# Side-chain swaps in a minibinder against V-type proton ATPase subunit F

The binder covers a largely nonpolar surface of fungal V-type proton ATPase subunit F, made of strands, flanking helices and connecting loops. It is a helical minibinder of 70 residues. All structures and effects on binding described here are computed, and none has been measured.

Target sequence: MSGGAALQKDRNYIAVIGDEDSVTGLLLAGIGHVNQQQKRNFLVVDAKTPLGTIEDAFIEYTKRKDIAIILINQHVAEDIRELVDSHNAAFPAVLEIPSKDHPYDPEKDSVLKRVRRLFGE

Starting binder sequence: SEKEEMLVALGQHIAVHSMLAAQRDPSGLSFEEASERHARRKVYSGEFGLTDAQEDEVMEEVLEIFELLQ

Here is the predicted structure of the unmutated complex.
Amino acid sequence: MSGGAALQKDRNYIAVIGDEDSVTGLLLAGIGHVNQQQKRNFLVVDAKTPLGTIEDAFIEYTKRKDIAIILINQHVAEDIRELVDSHNAAFPAVLEIPSKDHPYDPEKDSVLKRVRRLFGE
Amino acid sequence: SEKEEMLVALGQHIAVHSMLAAQRDPSGLSFEEASERHARRKVYSGEFGLTDAQEDEVMEEVLEIFELLQ
């Protein structure tokens, strides 16, 4: 058993919420591999995706016991910022990631904000 | 403790962002080598206000995540 608590035996999947380029790139790199005969671990978001669909996927993924990490484009996280920022549980981790078309702002990142609060001045 | 949980979260954050940076790294290193190089530069940058021991803890988390995700 590793010393880290982030990836326990029963939590071995990564969920991805993001635009097509981000989801495709992560799946091709082997990040966010989906289970073969169960639920999908990703949501592709585009301009037509209803906000409620994004919210429902995020909530579902935070409740799943087999997901260790949720990767979400920062621009998508901004659409549901209150939900993302209210998630304080250690598992699943929620990690905001850049997209090709939307620059990433570290000052808005939920993890980095909390790290700065706890370890900064 | 909250601080210990946040060191784990920081390690997760750095691991994923380092792998994303490695995908775009032109250096000729393998994906694994580039990922570790990016992660070490970030963990030991001094930007997070961590003690040396806390930086080592974060780097351990990064490496464990690499083992499980790569």
């Amino acid at each position: 058993m590793s010393g880290g608590a982030a990836l326990q035996k029963d939590r071995n999947y990564i969920a991805v919420i993001g635009d097509e380029d981000s989801v495709t790139g992560l799946l091709l790199a082997g990040i966010g591999h989906v289970n073969q005969q169960q639920k999908r671990n990703f949501l592709v978001v585009d301009a037509k995706t209803p906000l409620g669909t994004i919210e429902d996927a995020f909530i579902e993924y935070t409740k799943r016991k087999d997901i260790a990490i949720i990767l979400i484009n920062q621009h998508v996280a901004e659409d549901i910022r209150e939900l993302v920022d209210s998630h304080n549980a250690a598992f699943p981790a929620v990690l905001e990631i850049p997209s090709k078309d939307h620059p990433y702002d570290p000052e808005k990142d939920s993890v980095l904000k909390r790290v700065r609060r706890l370890f900064g001045e | 403790s909250e601080k210990e949980e946040m060191l784990v979260a920081l390690g997760q954050h750095i691991a994923v962002h380092s792998m994303l940076a490695a995908q775009r790294d032109p250096s000729g290193l393998s994906f694994e080598e580039a990922s570790e190089r990016h992660a070490r530069r970030k963990v030991y940058s001094g930007e997070f206000g961590l003690t040396d021991a806390q930086e080592d803890e974060v780097m351990e988390e990064v490496l464990e995540i690499f083992e499980l995700l790569q």

Every swap is in the binder. Each mutant is built on and compared with the running best, which begins as the starting design.

## Gln12Ile

What happens when isoleucine replaces this helix 1 glutamine?

Gln12Ile is predicted to be very harmful and is dropped. Glutamine rests against target Leu95, whereas isoleucine meets target Ile69, and binder Leu20 gains target Leu26. A stiff, branched side chain may fit here less well than flexible glutamine, despite the nonpolar surroundings.

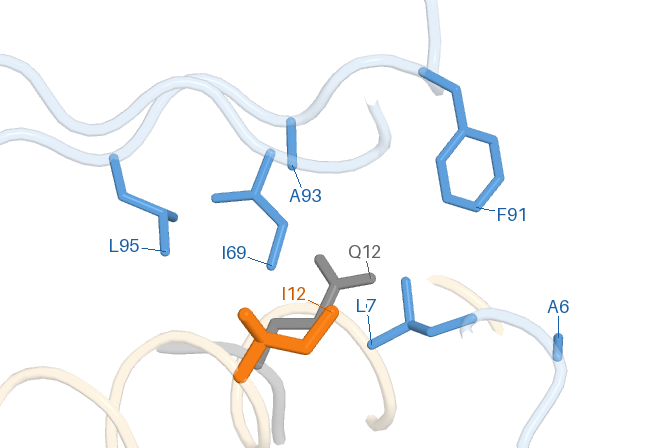
Gln12Ile, with the old side chain gray, the new one orange and target residues, including Ile69 and Leu95, blue. These views use one predicted model apiece and draw its polar contacts as dashes; the text goes by what most predictions agree on, which may be fewer bonds.

## His17Arg

How does arginine fare further along helix 1?

Computed binding goes down sharply with His17Arg, so histidine stays. Histidine hydrogen-bonds to the backbone of target Glu96 and lies against target Tyr104. Arginine cannot be placed reliably, which suggests that its long, charged side chain fails to reproduce that fit.

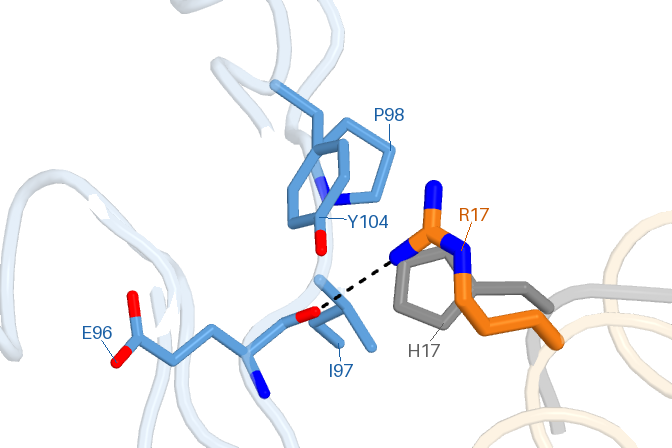
His17Arg near target Glu96 and Tyr104.

## Gln12Tyr/Leu20Val

What comes of enlarging one helix 1 side chain and shrinking another?

Gln12Tyr/Leu20Val underperforms in silico and is set aside. Tyrosine trades target Leu95 for Ile69 and Phe91. Valine gives up leucine's contacts with target Ile97 and Pro98 and only grazes Leu26. New interactions elsewhere, including a salt bridge from binder Arg24 to target Asp21, apparently do not compensate. This mutant alone cannot apportion the blame.

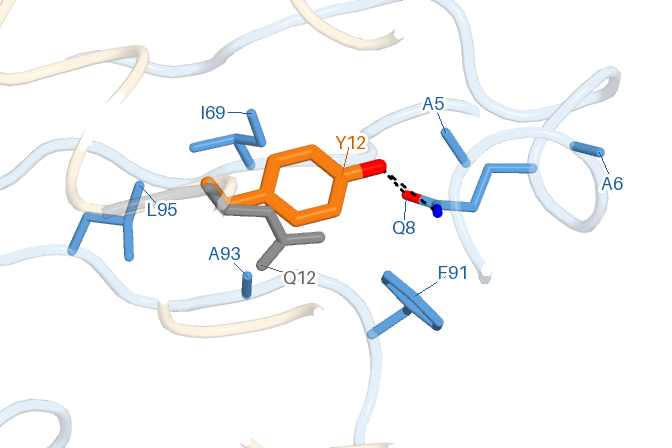
Gln12Tyr near target Ile69, Phe91 and Leu95.

## Glu64Asp

Does the length of this acidic helix 3 side chain matter?

Glu64Asp leaves computed binding about the same and is not kept. Glutamate hydrogen-bonds to target Ser2 and the Gly4 backbone, while the shorter aspartate holds no lasting contact. Bonds so near the end of the target chain may be worth little.

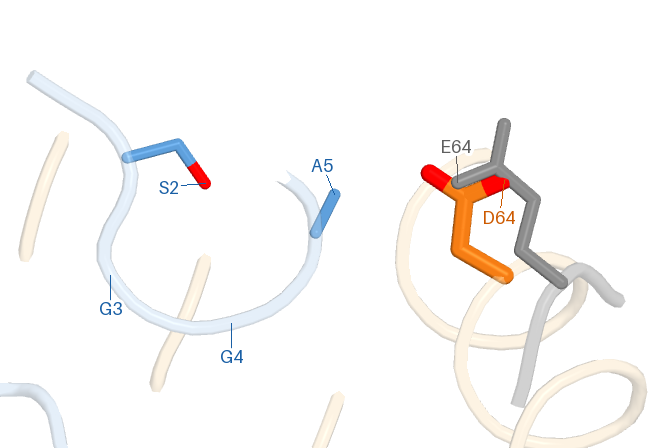
Glu64Asp near target Ser2, Gly3 and Gly4.

## Leu68Phe

What does an aromatic ring do near the end of helix 3?

Leu68Phe is expected to help and becomes the running best. Leucine touches target Leu7, whereas phenylalanine lies against target Asn12, Ile14 and Ala68. Binder Gln23 also gains a hydrogen bond to the target Gly25 backbone, and binder Phe31 meets target Ala29. The benefit could come from the broader ring or from these distant adjustments.

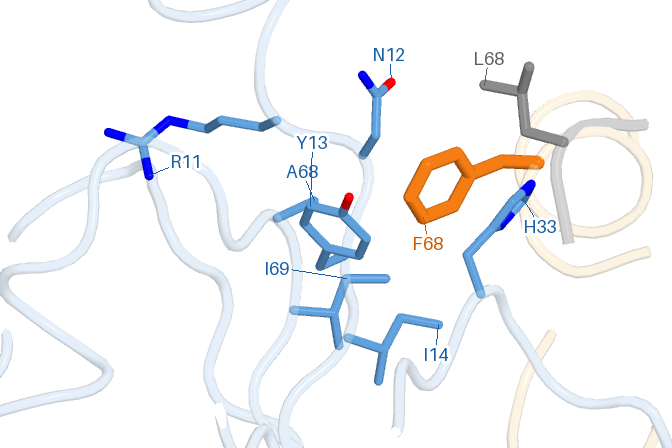
Leu68Phe near target Asn12, Ile14 and Ala68.

## Ala9Val/Phe31Tyr

How do added bulk in helix 1 and a hydroxyl in helix 2 combine?

Ala9Val/Phe31Tyr is predicted to stabilize the complex, and both swaps are carried forward. Alanine only skims target Leu95 and Val111, but valine nestles among target Ala90, Phe91, Ala93 and Val111. Binder Glu5 and Val8 now reach target Phe91 too. Tyrosine keeps the ring's contact with target Ala29 and adds a hydrogen bond to its backbone. Either the fuller packing or the new bond could explain the gain, since neither swap is tested alone.

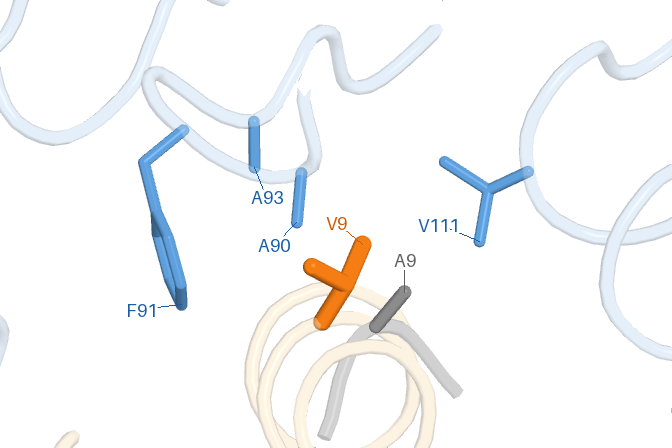
Ala9Val near target Ala90, Phe91, Ala93 and Val111.

## Phe48Asn

What if a loop phenylalanine becomes small and polar?

Phe48Asn is predicted to be harmless but brings no gain, so phenylalanine stays. The ring leans on target Val115, while asparagine merely brushes target Val115 and Phe119. This loop contact seems to contribute little.

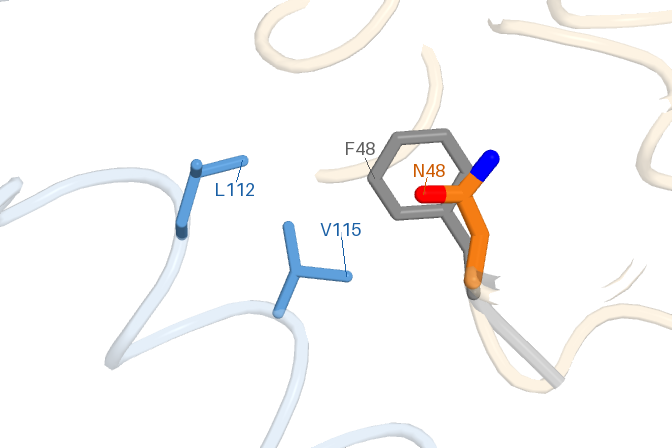
Phe48Asn near target Leu112 and Val115.

## His17Gln/Met19Ile

How does helix 1 respond to an amide and a branched side chain together?

His17Gln/Met19Ile is expected to hurt, and neither swap is kept. Glutamine preserves the hydrogen bond to the target Glu96 backbone but loses Tyr104. Isoleucine, like methionine, touches target Ile31. The missing histidine ring is a plausible cause, although the swaps are not separated and binder Glu2 also loses its salt bridge with target Arg117.

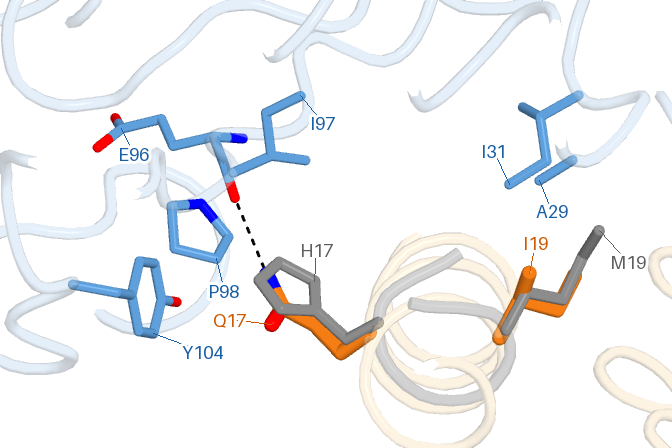
His17Gln/Met19Ile near target Ile31, Glu96 and Tyr104.

## Leu20Val

What does valine do on its own at this helix 1 position?

With Leu20Val, computed binding goes down, and leucine is retained. Leucine reaches target Ile97, whereas valine makes only glancing contact with target Pro98. Binder Met19 also loses target Ile31, and binder Phe68 loses target Asn12. Valine is probably too short, which fits its sparse contact in Gln12Tyr/Leu20Val.

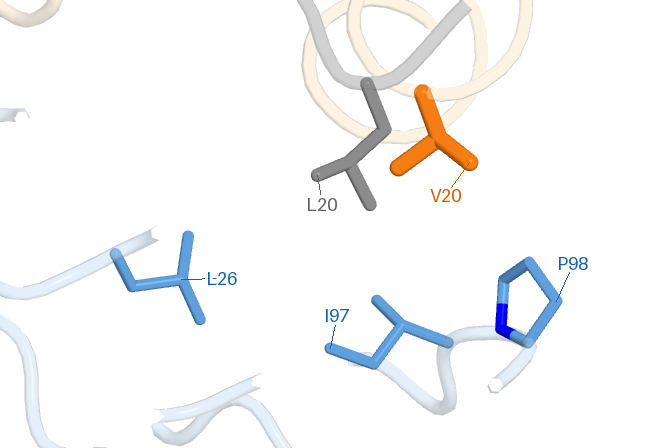
Leu20Val near target Leu26, Ile97 and Pro98.

## Ile65Ala

What follows from trimming a helix 3 isoleucine to alanine?

Ile65Ala outperforms the running best in silico and takes its place. Neither side chain has a persistent target contact here, so direct contacts do not explain the result. Elsewhere, binder Gln23 gains target Leu28, and binder Glu61 hydrogen-bonds to target Ser2 and the Gly3 backbone. Removing bulk may let the helices settle differently.

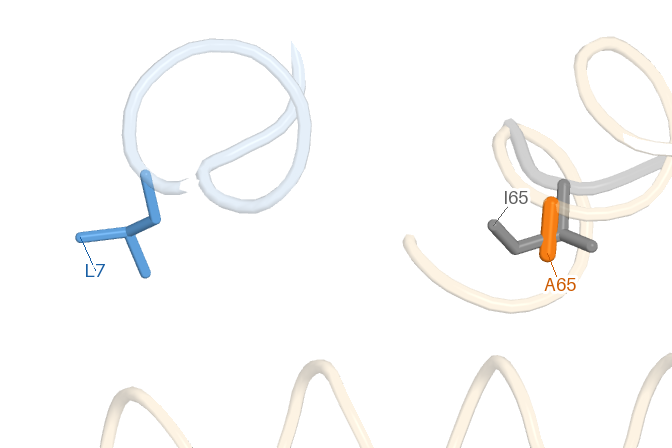
Ile65Ala near target Leu7.

## Glu64Ser

How does a small, uncharged residue compare with glutamate in helix 3?

Glu64Ser performs about equally in silico and is not adopted. Glutamate touches target Ser2, and serine finds no regular partner. As with aspartate, the lost contact appears dispensable.

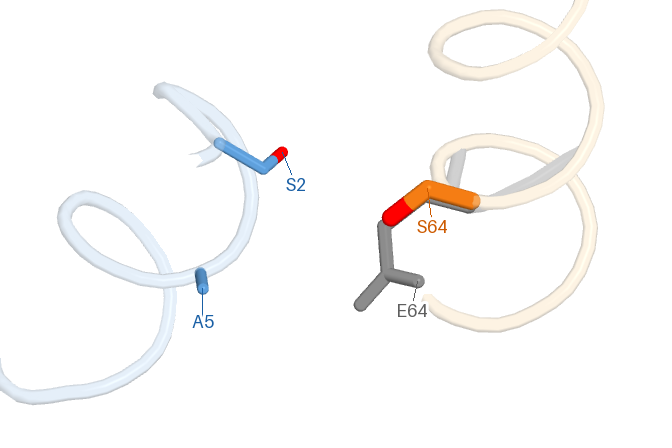
Glu64Ser near target Ser2 and Ala5.

## Leu7Met

What changes with a more flexible nonpolar side chain early in helix 1?

Leu7Met is predicted to be neutral, so leucine remains. Both residues sit against target Phe119, whose ring seems to accept either nonpolar partner.

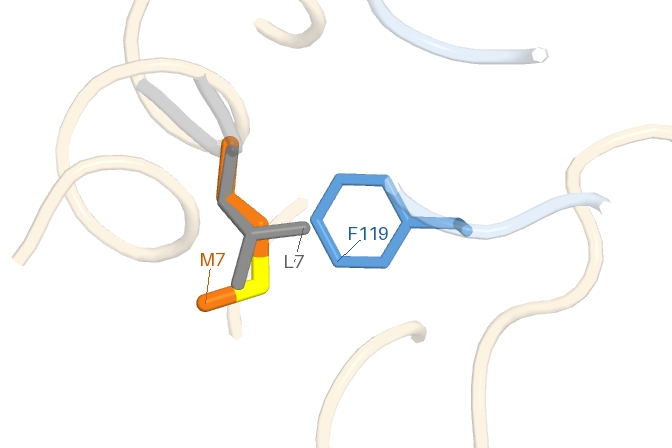
Leu7Met near target Phe119.

## Phe68Leu

What happens when leucine returns to this helix 3 position?

Computed binding hardly moves with Phe68Leu, and the running best keeps phenylalanine. Leucine holds on to target Asn12, Ala68 and Ile69 but loses Ile14 and a backbone hydrogen bond to His33. Binder Leu69 picks up target Ile14 instead. Leucine now covers much of the ring's patch, which it did not originally, so the earlier advantage of phenylalanine may depend on the surrounding sequence.

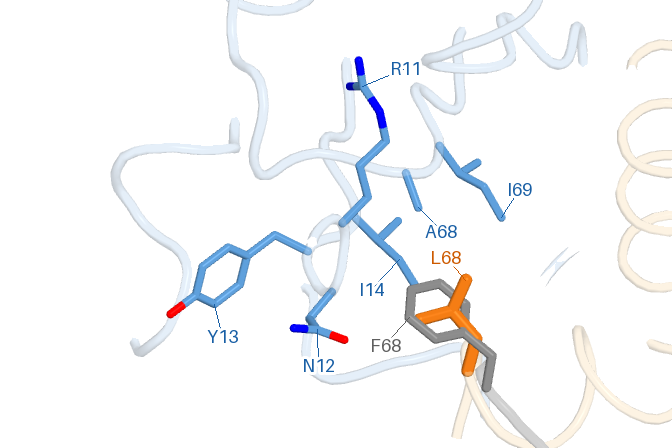
Phe68Leu near target Asn12, Ile14, Ala68 and Ile69.

## Gln23Arg

What is the effect of a positive charge late in helix 1?

Gln23Arg is expected to make little difference and is left out. Glutamine contacts target Leu28 and Ala29, while arginine keeps only Ala29 and forms no salt bridge. Binder Tyr31 also stops resting on target Ala29, suggesting that this patch tolerates some rearrangement.

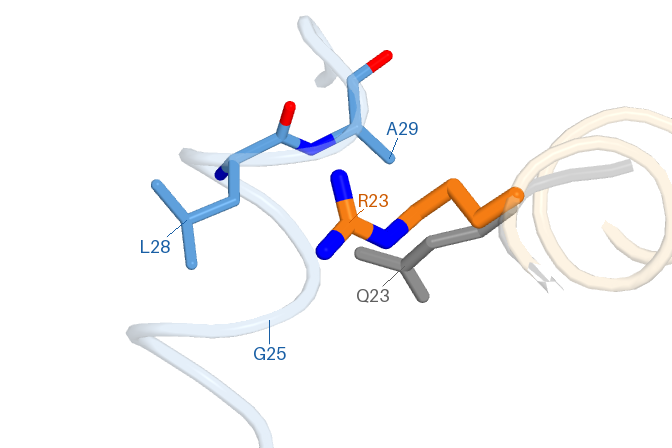
Gln23Arg near target Leu28 and Ala29.

## Lys3Tyr/Glu64His

How do rings fare in place of charges in helices 1 and 3?

Lys3Tyr/Glu64His roughly matches the running best in silico and is not carried forward. Tyrosine keeps lysine's contact with target Phe119 and adds Leu118, while histidine meets target Ala5 instead of Ser2. Both positions may be permissive, though opposing effects could also cancel.

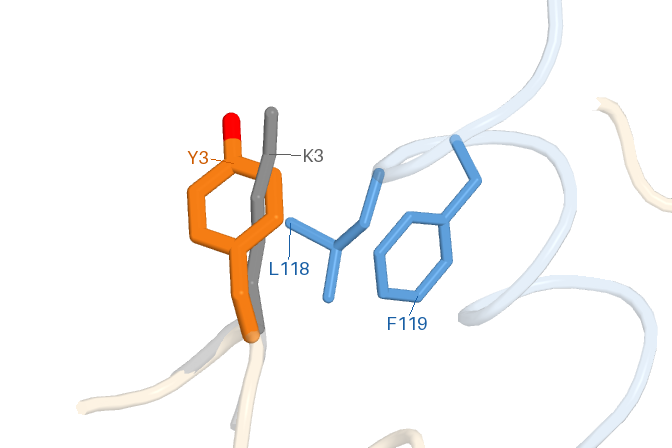
Lys3Tyr near target Leu118 and Phe119.

## Glu61Tyr

What if this helix 3 glutamate becomes aromatic?

Glu61Tyr is predicted to be neither helpful nor harmful, so glutamate stays. Its hydrogen bonds to target Ser2 and the Gly3 and Gly4 backbone vanish, and tyrosine makes no stable contact in return. This argues against those bonds being the main reason for the predicted benefit of Ile65Ala.

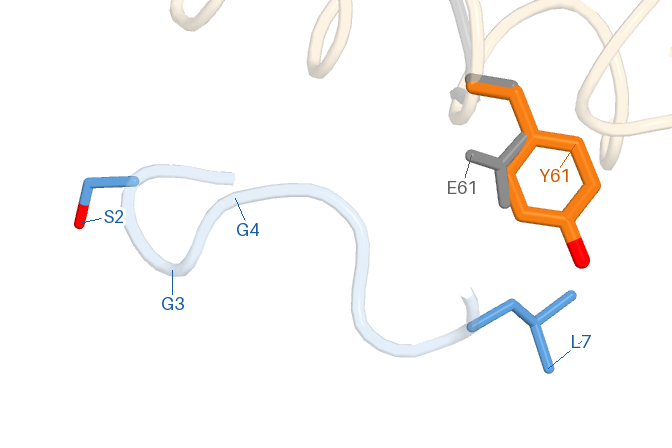
Glu61Tyr near target Ser2, Gly3 and Gly4.

## Glu5Gln/Val9Tyr

What results from removing a charge and adding a ring one turn apart in helix 1?

Glu5Gln/Val9Tyr is predicted to destabilize the complex severely and is rejected. Glutamine keeps target Ala90 but loses Phe91. Tyrosine retains target Val111 while giving up Ala90, Phe91 and Ala93. Nearby, binder Val8 loses target Gly4 and Phe91, and binder Gln12 loses target Ile69. Tyrosine is probably too large for the space valine fills, although Glu5Gln may share responsibility.

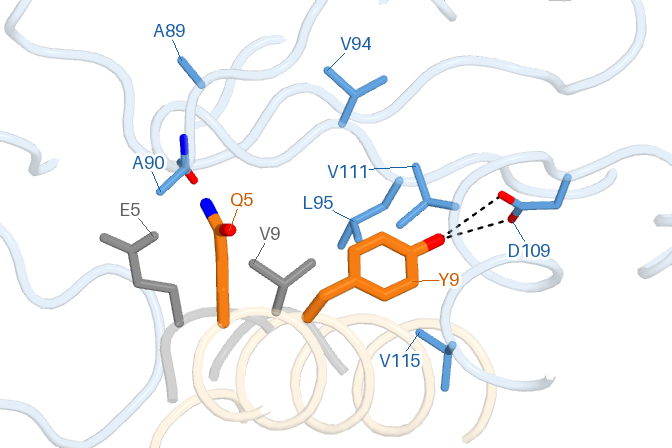
Glu5Gln/Val9Tyr near target Ala90, Leu95 and Val111.

## Val8Thr

Does exchanging a methyl for a hydroxyl matter here in helix 1?

Val8Thr leaves computed binding essentially level, and valine is retained. Both side chains touch target Gly4 and Phe91, so their shared branched shape may count for more than polarity.

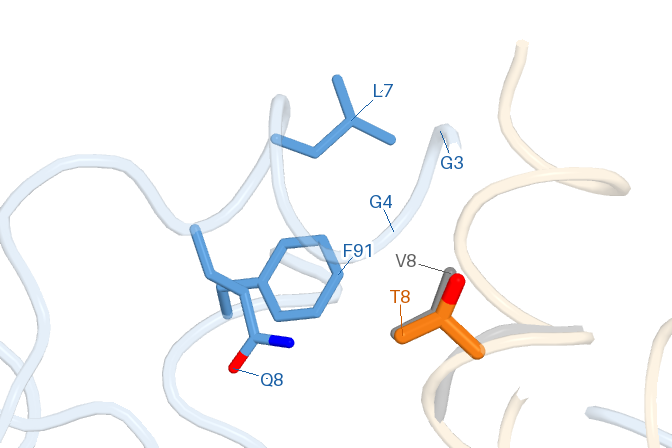
Val8Thr near target Gly4 and Phe91.

## His13Tyr

How does a larger ring behave in the middle of helix 1?

His13Tyr is predicted to be harmless, without displacing the running best. Tyrosine preserves histidine's hydrogen bond to target Tyr104 and its contacts with Val111 and Leu112, but loses the bond to target Asp109. Histidine's hydrogen bonds also disappear in several neutral mutants, including Phe68Leu, Gln23Arg and Val8Thr, so they appear to add little.

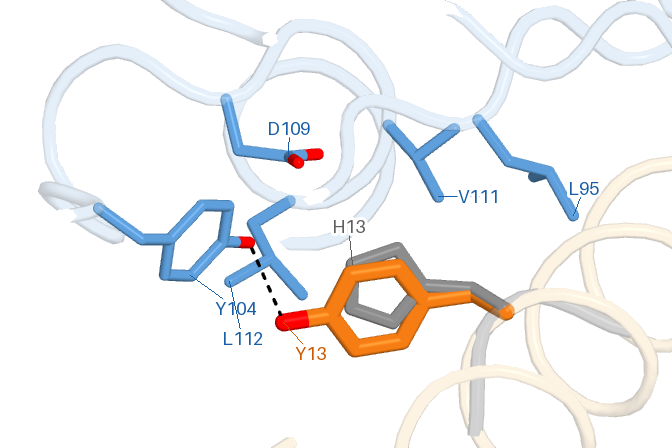
His13Tyr near target Tyr104, Asp109, Val111 and Leu112.

## The resulting design

The overall best is Ala9Val/Phe31Tyr/Ile65Ala/Leu68Phe. It far outperforms the starting design in silico, and its interface is predicted with confidence.

Its sequence: SEKEEMLVVLGQHIAVHSMLAAQRDPSGLSYEEASERHARRKVYSGEFGLTDAQEDEVMEEVLEAFEFLQ

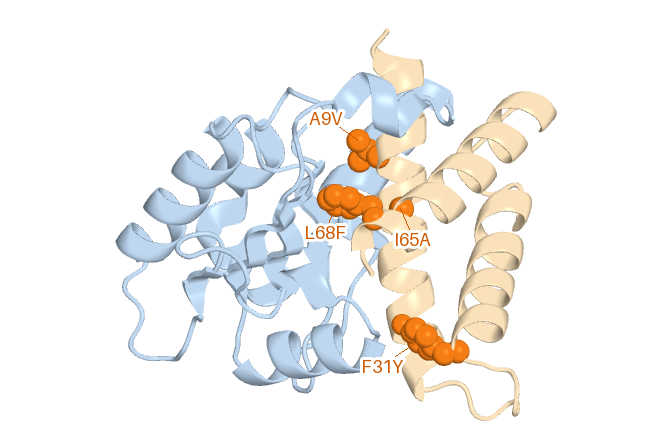
The whole final complex, with the target pale blue, the binder pale orange and the side chains that differ from the start as orange spheres.

## What this target wants from a binder

Binder helix 1 carries most of the modelled interface. The predictions favor a compact nonpolar residue such as valine at position 9, facing target Ala90, Phe91, Ala93 and Val111, though that evidence comes from paired swaps. They also favor glutamine at binder position 12, histidine at 17 to engage target Tyr104 and the Glu96 backbone, and leucine at 20 to reach target Ile97.

On the other binder helices, the predictions favor a small residue at 65 and, in combination with Val9, tyrosine at 31 against target Ala29. Phenylalanine suits binder position 68, although leucine does about as well once the other swaps are present. Binder positions 3, 7, 8, 13, 23, 48, 61 and 64 tolerate the replacements tried, and hydrogen bonds to the target's N-terminus seem optional.

The predictions argue against isoleucine at binder position 12, arginine at 17 and valine at 20. With less certainty, because each comes with another swap, they also disfavor tyrosine at 9 or 12 and glutamine at 17. Along helix 1, they favor side chains whose shape and reach match the target over ones that are simply larger or more nonpolar.